# Reshaping a minibinder for a PDZ domain

The target is Multi PDZ domain protein 1-like protein from Psoroptidia, or possibly one domain of it.

Target sequence: MMVVMMMMMMMILEQNSTKIIELYKGPNGFGFSIVGGYESMHGNLPICVSKIIPNGSASIDGRLQKGDILLTVNGIDLNGLTHDEVVDILKNIDGECQLLILNGR

Starting minibinder: SNESSASDKLIAFFLAVRYLRFKKRGVPESRREEVLRAIEKRLDPELGRRVRERLERADPDDPLEPYVKLLGIKRTDV

In silico complex, binder last:
Amino acid sequence: MMVVMMMMMMMILEQNSTKIIELYKGPNGFGFSIVGGYESMHGNLPICVSKIIPNGSASIDGRLQKGDILLTVNGIDLNGLTHDEVVDILKNIDGECQLLILNGR
Amino acid sequence: SNESSASDKLIAFFLAVRYLRFKKRGVPESRREEVLRAIEKRLDPELGRRVRERLERADPDDPLEPYVKLLGIKRTDV
């Protein structure tokens, strides 16, 4: 139970590097999709980028990739937040956001 | 043999992402097979088989959307 989640997180962290990127919010948001987050029945799973939306801000910037893990948004630690809490944070940002990501490459 | 939980499906999704990254990086098949087995342990046999078959055929640059749909993962555009 906890051991498998810990092993998965360790595997992700050991094979990835972190970086900071800055995205500007476009007309339709930042231009990516997320999955994951804390759920009381499922536990604390990370926030993962599942899709880069064509022609959106993330696509034009080019640094964010599907499979990346979001660690912070404007310095806010996402660990332990629910999916909807993270969505609310991102949707309430005006202008530029700073993402700390765990890059899968 | 039993039905997969939503937590198991989301964990399987993260393992699928790891498999595709391994494939893109040229990680040896034996190491990638460990990931496929971990996925199958999380899922009911039929769903596990479908996910494995898709991953084995996948280009590592393919979209993740088929796995989101296959596993029923909650996804939000931001």

All structures and binding effects described here are predicted by computation, and none has been measured.

## S7A, F14L, R18Q and I73L

In the binder's first helix, S7 rests on target H42, F14 on target P46 and C48, and R18 grazes target M11. Binder loop residue I73 meets target V35. What happens with S7A, F14L, R18Q and I73L?

The mutant is predicted to bind far more weakly than the starting design, which is kept. It cannot be placed reliably on the target, so contacts cannot tell us which swap matters.

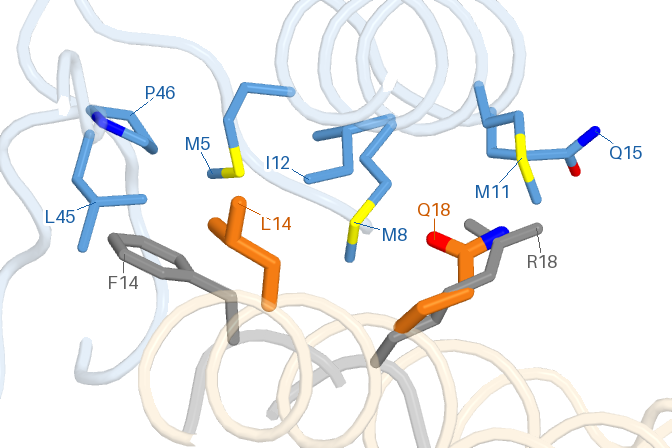
F14L and R18Q near target M11, L45 and P46, with old side chains gray, new ones orange and target residues blue. These views use one predicted model apiece and draw its polar contacts as dashes; only those that persist from model to model count as bonds in the text.

## F22R and L64F

Binder F22, in helix 1, has no stable partner, while L64, in helix 4, lies against target S50 and K66. How do F22R and L64F fare?

They bring a large predicted loss. The new ring meets target C48 and S50, while binder F14 loses target C48 and other helix 1 contacts lapse. Despite new hydrogen bonds elsewhere, the bulkier residue may be crowding that helix aside.

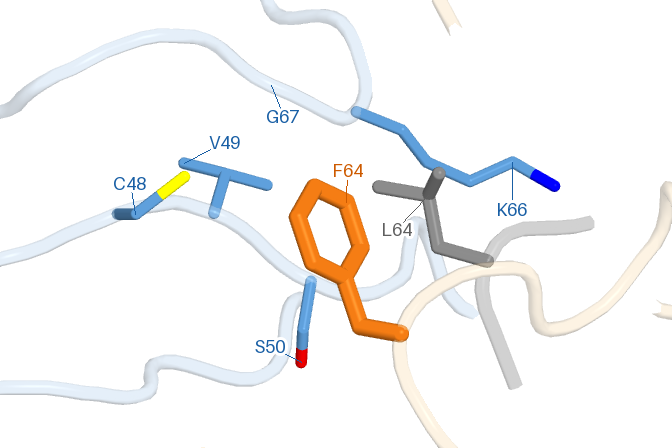
L64F beside target C48, S50 and K66.

## F13M and R42I

F13, in binder helix 1, covers target V35, and R42, in helix 2, just reaches target V4. What do F13M and R42I do?

This is expected to be a much weaker binder. Isoleucine settles against target V4, but methionine finds no lasting contact. A flexible chain may be a poor substitute for a broad ring over target V35.

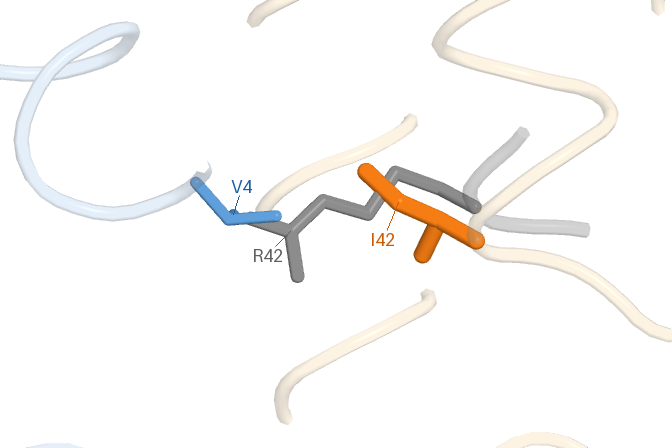
R42I beside target V4.

## L10M and R18Q

Along binder helix 1, L10 sits against target G36 and L45, and R18 brushes target M11. What comes of L10M with R18Q?

The pair is predicted to strengthen binding and is carried forward as the best design so far. Methionine keeps leucine's partners and adds target H42, while glutamine remains peripheral. The longer, flexible nonpolar chain plausibly fits this patch better, although neither swap is tested alone.

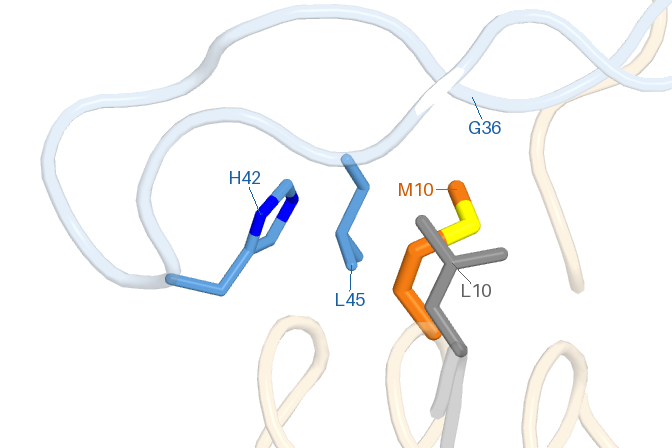
L10M among target G36, H42 and L45.

## S7F, I11L, F22Y and V78I

In binder helix 1, S7 now touches target M41 and H42, I11 touches target H42, and F22 is free. The binder's last residue, V78, bonds to the backbone of target F30 and F32 and nestles among target F32, V87 and L90. How do S7F, I11L, F22Y and V78I compare?

The mutant is inferior by the score and is dropped. Isoleucine reaches more of the pocket, but binder M10 loses target H42 and binder F14 loses target G36 and L45. Disturbance along the helix may outweigh any benefit at the tail.

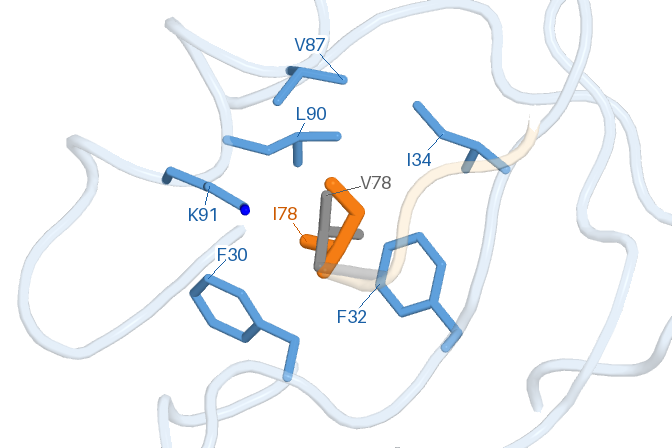
V78I among target F30, F32, I34, V87 and L90.

## I11W, F13S, Q18M and E65Q

Binder helix 1 sets I11 on target H42, F13 on target V35 and Q18 lightly on target M11. In helix 4, E65 meets target K51. Where do I11W, F13S, Q18M and E65Q lead?

They lead to a large predicted loss, with no dependable binding arrangement. Removing a nonpolar ring, or a negative charge beside a lysine, could be costly, but the effects cannot be separated.

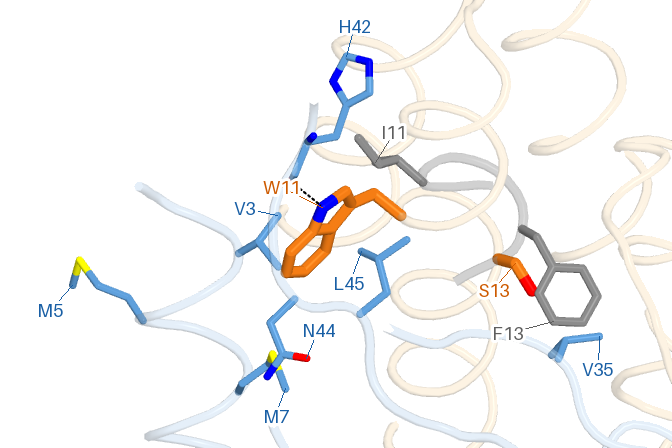
I11W and F13S near target V35, H42 and L45.

## F13Q, Q18W and T76M

T76, in the binder's tail, pairs its backbone with target I34, hydrogen-bonds to target H83 and leans on target V87. What if T76M joins F13Q, over target V35, and Q18W, near target M11?

Binding is predicted to weaken sharply, and the binder's position becomes uncertain. Methionine lacks threonine's hydroxyl and strand-favoring branched shape, while glutamine puts a polar group by a valine. Either could contribute.

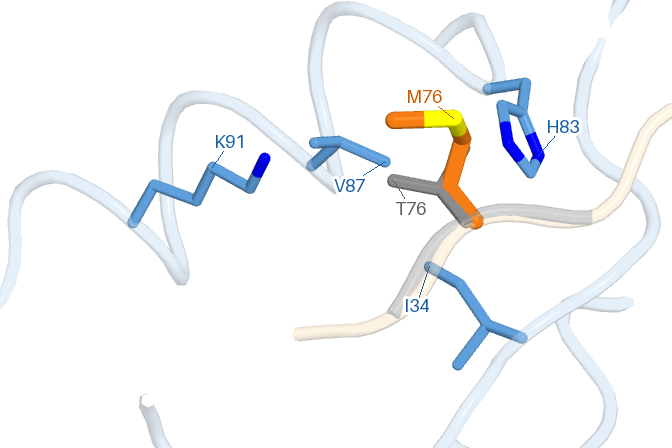
T76M beside target I34, H83 and V87.

## R21Q, R25W, R42Y and E65P

R21, in binder helix 1, bonds to the backbone of target G67 and touches target G104. Binder R25 skims target Q15 and G104, R42 skims target M1, and E65 meets target K51. What follows from R21Q, R25W, R42Y and E65P?

The result is expected to be a far weaker binder, and no trustworthy complex emerges. Proline may distort helix 4, and glutamine may fall short of arginine's bonding partner.

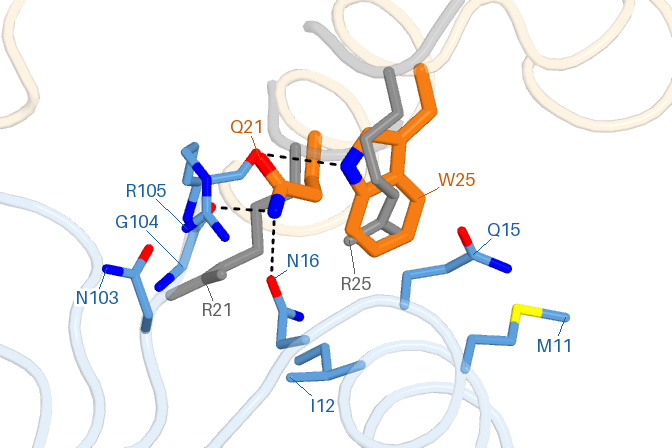
R21Q and R25W near target Q15, G104 and R105.

## V17M, R25L, R42L and D61P

Binder loop residue D61 makes a backbone hydrogen bond with target K66. Only faint contacts link helical V17 to target G67, R25 to target Q15 and G104, and R42 to target M1. How do V17M, R25L, R42L and D61P turn out?

The predicted loss is large. Methionine gains target C48 and G67, but proline makes no stable contact and binder R21 loses its bond to target G67. Proline's rigid backbone, which cannot donate a hydrogen bond, may not suit this loop.

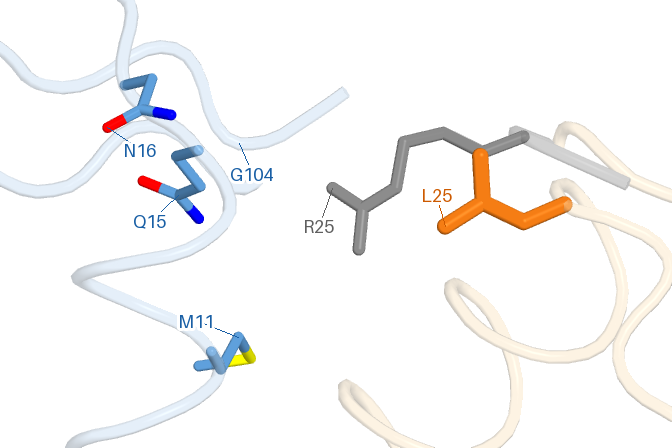
R25L near target Q15, N16 and G104.

## F14M, K24Y and L64N

Binder F14 spreads over target V35, G36, L45, P46 and C48. Farther along helix 1, K24 touches target R105, while binder L64 rests on target S50 and K66. What do we get from F14M, K24Y and L64N?

We get a mutant predicted to bind much more weakly, with no reliable placement. One possible cause is that polar asparagine cannot replace leucine's packing against the target lysine's hydrocarbon stem.

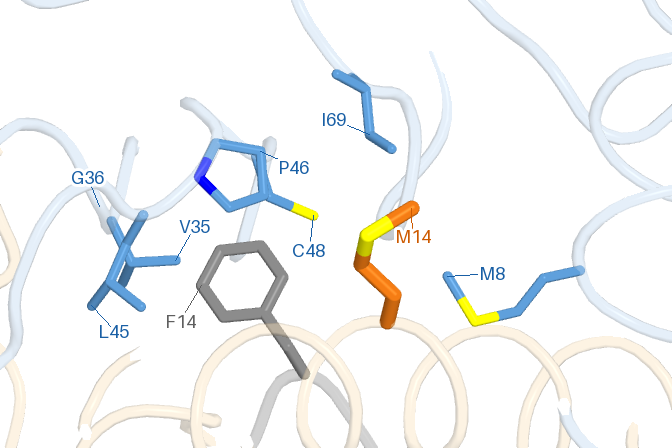
F14M among target V35, L45, P46 and C48.

## S7P, F13M, L64A and E65L

Binder S7 meets target M41 and H42, and F13 meets target V35. In helix 4, L64 and E65 together cover target S50, K51 and K66. What is the effect of S7P, F13M, L64A and E65L?

They are predicted to weaken binding greatly, leaving the complex ill defined. Proline could disrupt helix 1, while helix 4 gives up bulk and charge, so several causes are plausible.

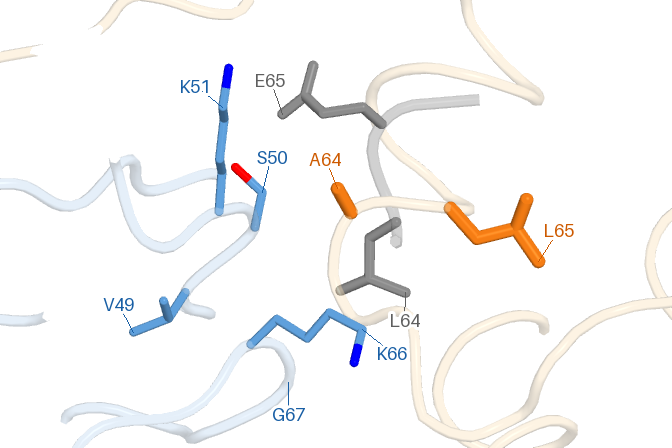
L64A and E65L, laid onto the earlier design's pose, near target S50, K51 and K66.

## F14E and R21Y

Binder F14 covers the patch around target L45, P46 and C48, and binder R21 bonds to target G67. How does the interface respond to F14E and R21Y?

The mutant is far inferior by the score. Glutamate only grazes target L45 and P46, and tyrosine only grazes target E14 and G104. A charge probably suits the nonpolar patch poorly, and tyrosine does not reproduce arginine's hydrogen bond.

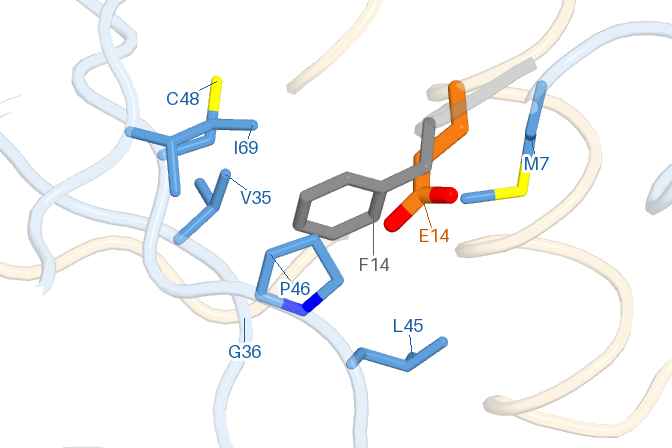
F14E near target L45, P46 and C48.

## M10T, R31V, R42W and D62Q

Binder M10 spans target G36, H42 and L45. In helix 2, R31 is free and R42 skims target M1, while loop residue D62 skims target K66. What about M10T, R31V, R42W and D62Q?

Much weaker binding is predicted. Tryptophan gains target M1 and H42, but threonine retains only target L45, and binder R21 loses its bond to target G67. Threonine may be too short and polar to bridge this patch.

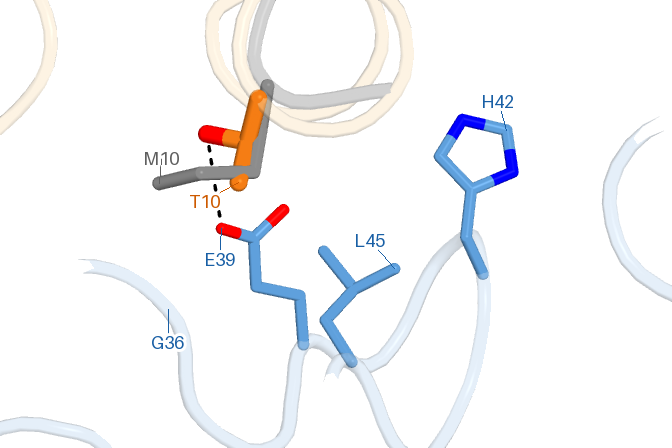
M10T near target G36, H42 and L45.

## A6S and F14L

A6, early in binder helix 1, has no regular partner, whereas F14 lies broadly across target V35, G36, L45, P46 and C48. What happens with A6S and F14L?

Predicted binding is essentially unchanged, so the best design so far stands. Serine hydrogen-bonds to target E39 and H42, while leucine keeps only target P46 and C48. The new polar contacts may offset the reduced packing.

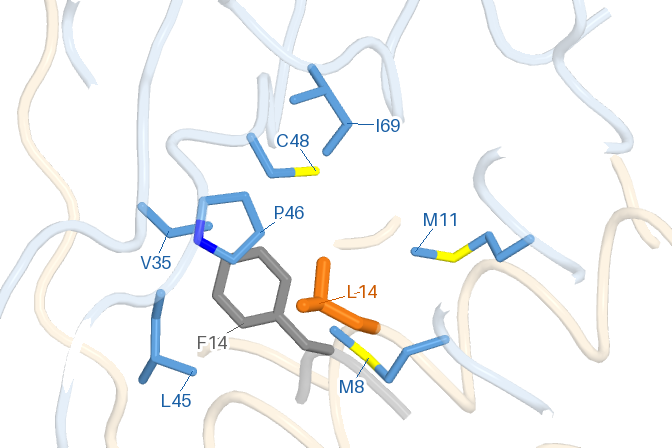
F14L beside target L45, P46 and C48.

## F14L and K24L

Suppose F14L, on that same patch, comes instead with K24L, replacing the binder lysine that touches target R105. What then?

This pairing gives a large predicted loss. The binder shifts, placing L14 on target M8 and P46 and L24 on target K66, while binder S7 and I11 leave target H42. The previous mutant tolerates F14L, so K24L or the absence of A6S may explain the difference.

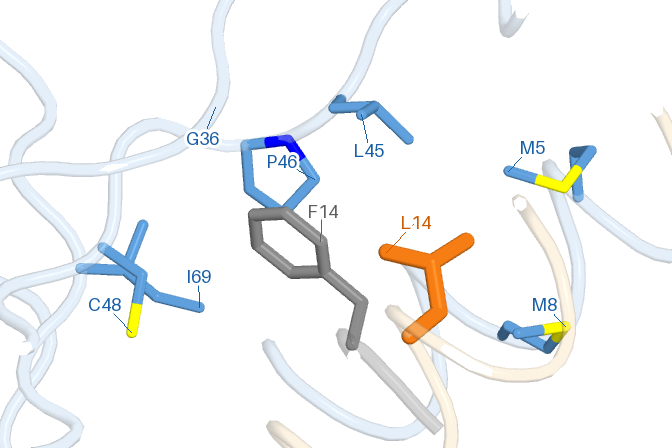
F14L near target M8, P46 and C48.

## S5T, S7A, P45R and R75A

Binder S5, in the opening loop, and P45, in helix 3, have no lasting contacts. Binder S7 touches target M41 and H42, and R75, in the tail, lies on target S33 and V35. How do S5T, S7A, P45R and R75A fare?

The mutant is predicted to bind more tightly and becomes the best design so far. Binder A7 keeps target H42, A75 makes only glancing contacts, and T5 and R45 stay unengaged. These contacts do not explain the gain.

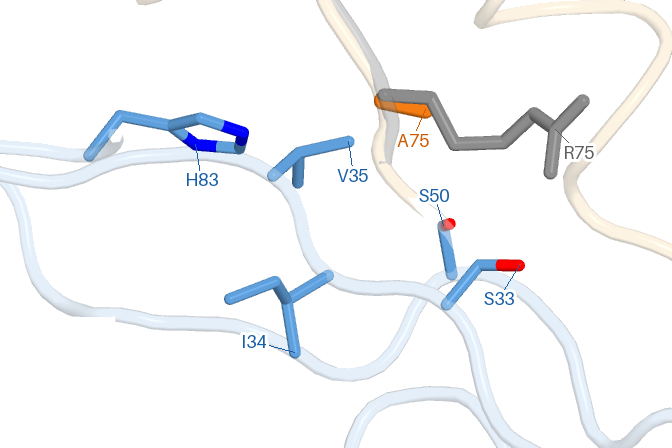
R75A near target S33, V35, S50 and H83.

## I11A, A16V, P28S and E46S

Binder I11 now rests on target M5. Binder A16 in helix 1, P28 in a loop and E46 in helix 3 lack stable partners. What do I11A, A16V, P28S and E46S bring?

They bring a predicted loss and are set aside. Binder A11 only brushes target M7, M10 loses target H42, and F14 loses target G36 and L45. Helix 1 may sit less well with less bulk at position 11 or a branched valine at 16.

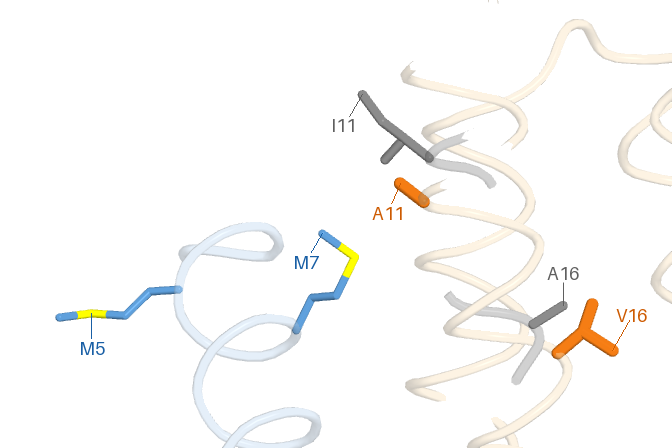
I11A and A16V with target M5 and M7.

## A6S, F14L and D62A

Binder A6 remains free, F14 covers target G36, L45, P46 and C48, and loop residue D62 just reaches target K66. What results from A6S, F14L and D62A?

This is expected to be a stronger binder, and all three swaps are kept. Serine again bonds to target E39 and H42, and leucine holds target P46 and C48. Binder A62 and R21 gain backbone hydrogen bonds with target K66. D62A may help the loop settle, but the design has also changed since A6S and F14L were first paired, so the credit is uncertain.

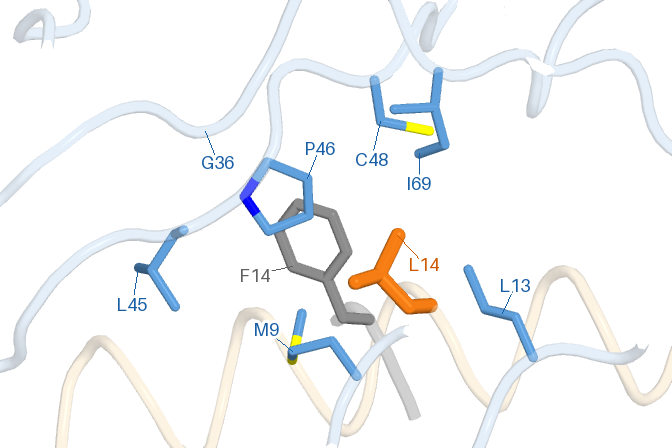
F14L among target G36, L45, P46 and C48.

## What does this target want from a binder?

That last mutant is the best overall and is predicted to bind far more tightly than the start, with a confidently modelled interface. It carries S5T, A6S, S7A, L10M, F14L, R18Q, P45R, D62A and R75A.

Final sequence: SNESTSADKMIAFLLAVQYLRFKKRGVPESRREEVLRAIEKRLDRELGRRVRERLERADPDAPLEPYVKLLGIKATDV

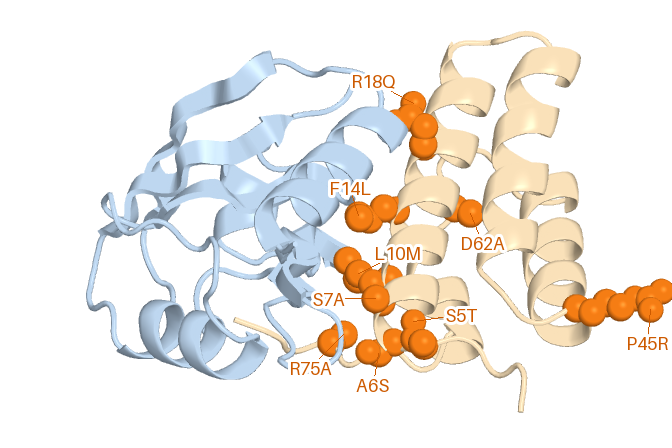
The whole final complex, with the target pale blue, the binder pale orange and side chains that differ from the start as orange spheres.

The predictions favor a tail that pairs with the target's strand, as PDZ ligands typically do. Binder V78 supplies a compact nonpolar side chain for target F32, V87 and L90, and T76 supplies a hydroxyl for target H83. Alongside them, binder K74 forms a salt bridge with target D84, and D77 bonds to target S33. Position 75 needs no long side chain.

On helix 1, they favor a nonpolar face: methionine at 10 against target V35, G36 and L45, phenylalanine at 13 over target V35, and phenylalanine or leucine at 14 on target P46 and C48. Leucine holds up only in mutants that also have serine at 6, which bonds to target E39 and H42. A small residue suits position 7.

Around target K66, they favor backbone bonds from binder positions 61 and 62 and packing by leucine at 64. Arginine at 21 reaches the backbone of target K66 and G67 and the charge of target D68, while glutamate at 65 pairs with target K51.

The predictions disfavor mutants that replace binder F13, R21, L64, E65 or T76, put a charge at 14 or a short polar residue at 10, or introduce proline at 7, 61 or 65. Those replacing binder K24 or R42 also fare poorly, for less evident reasons. Because every mutant combines swaps, each of these preferences remains an inference.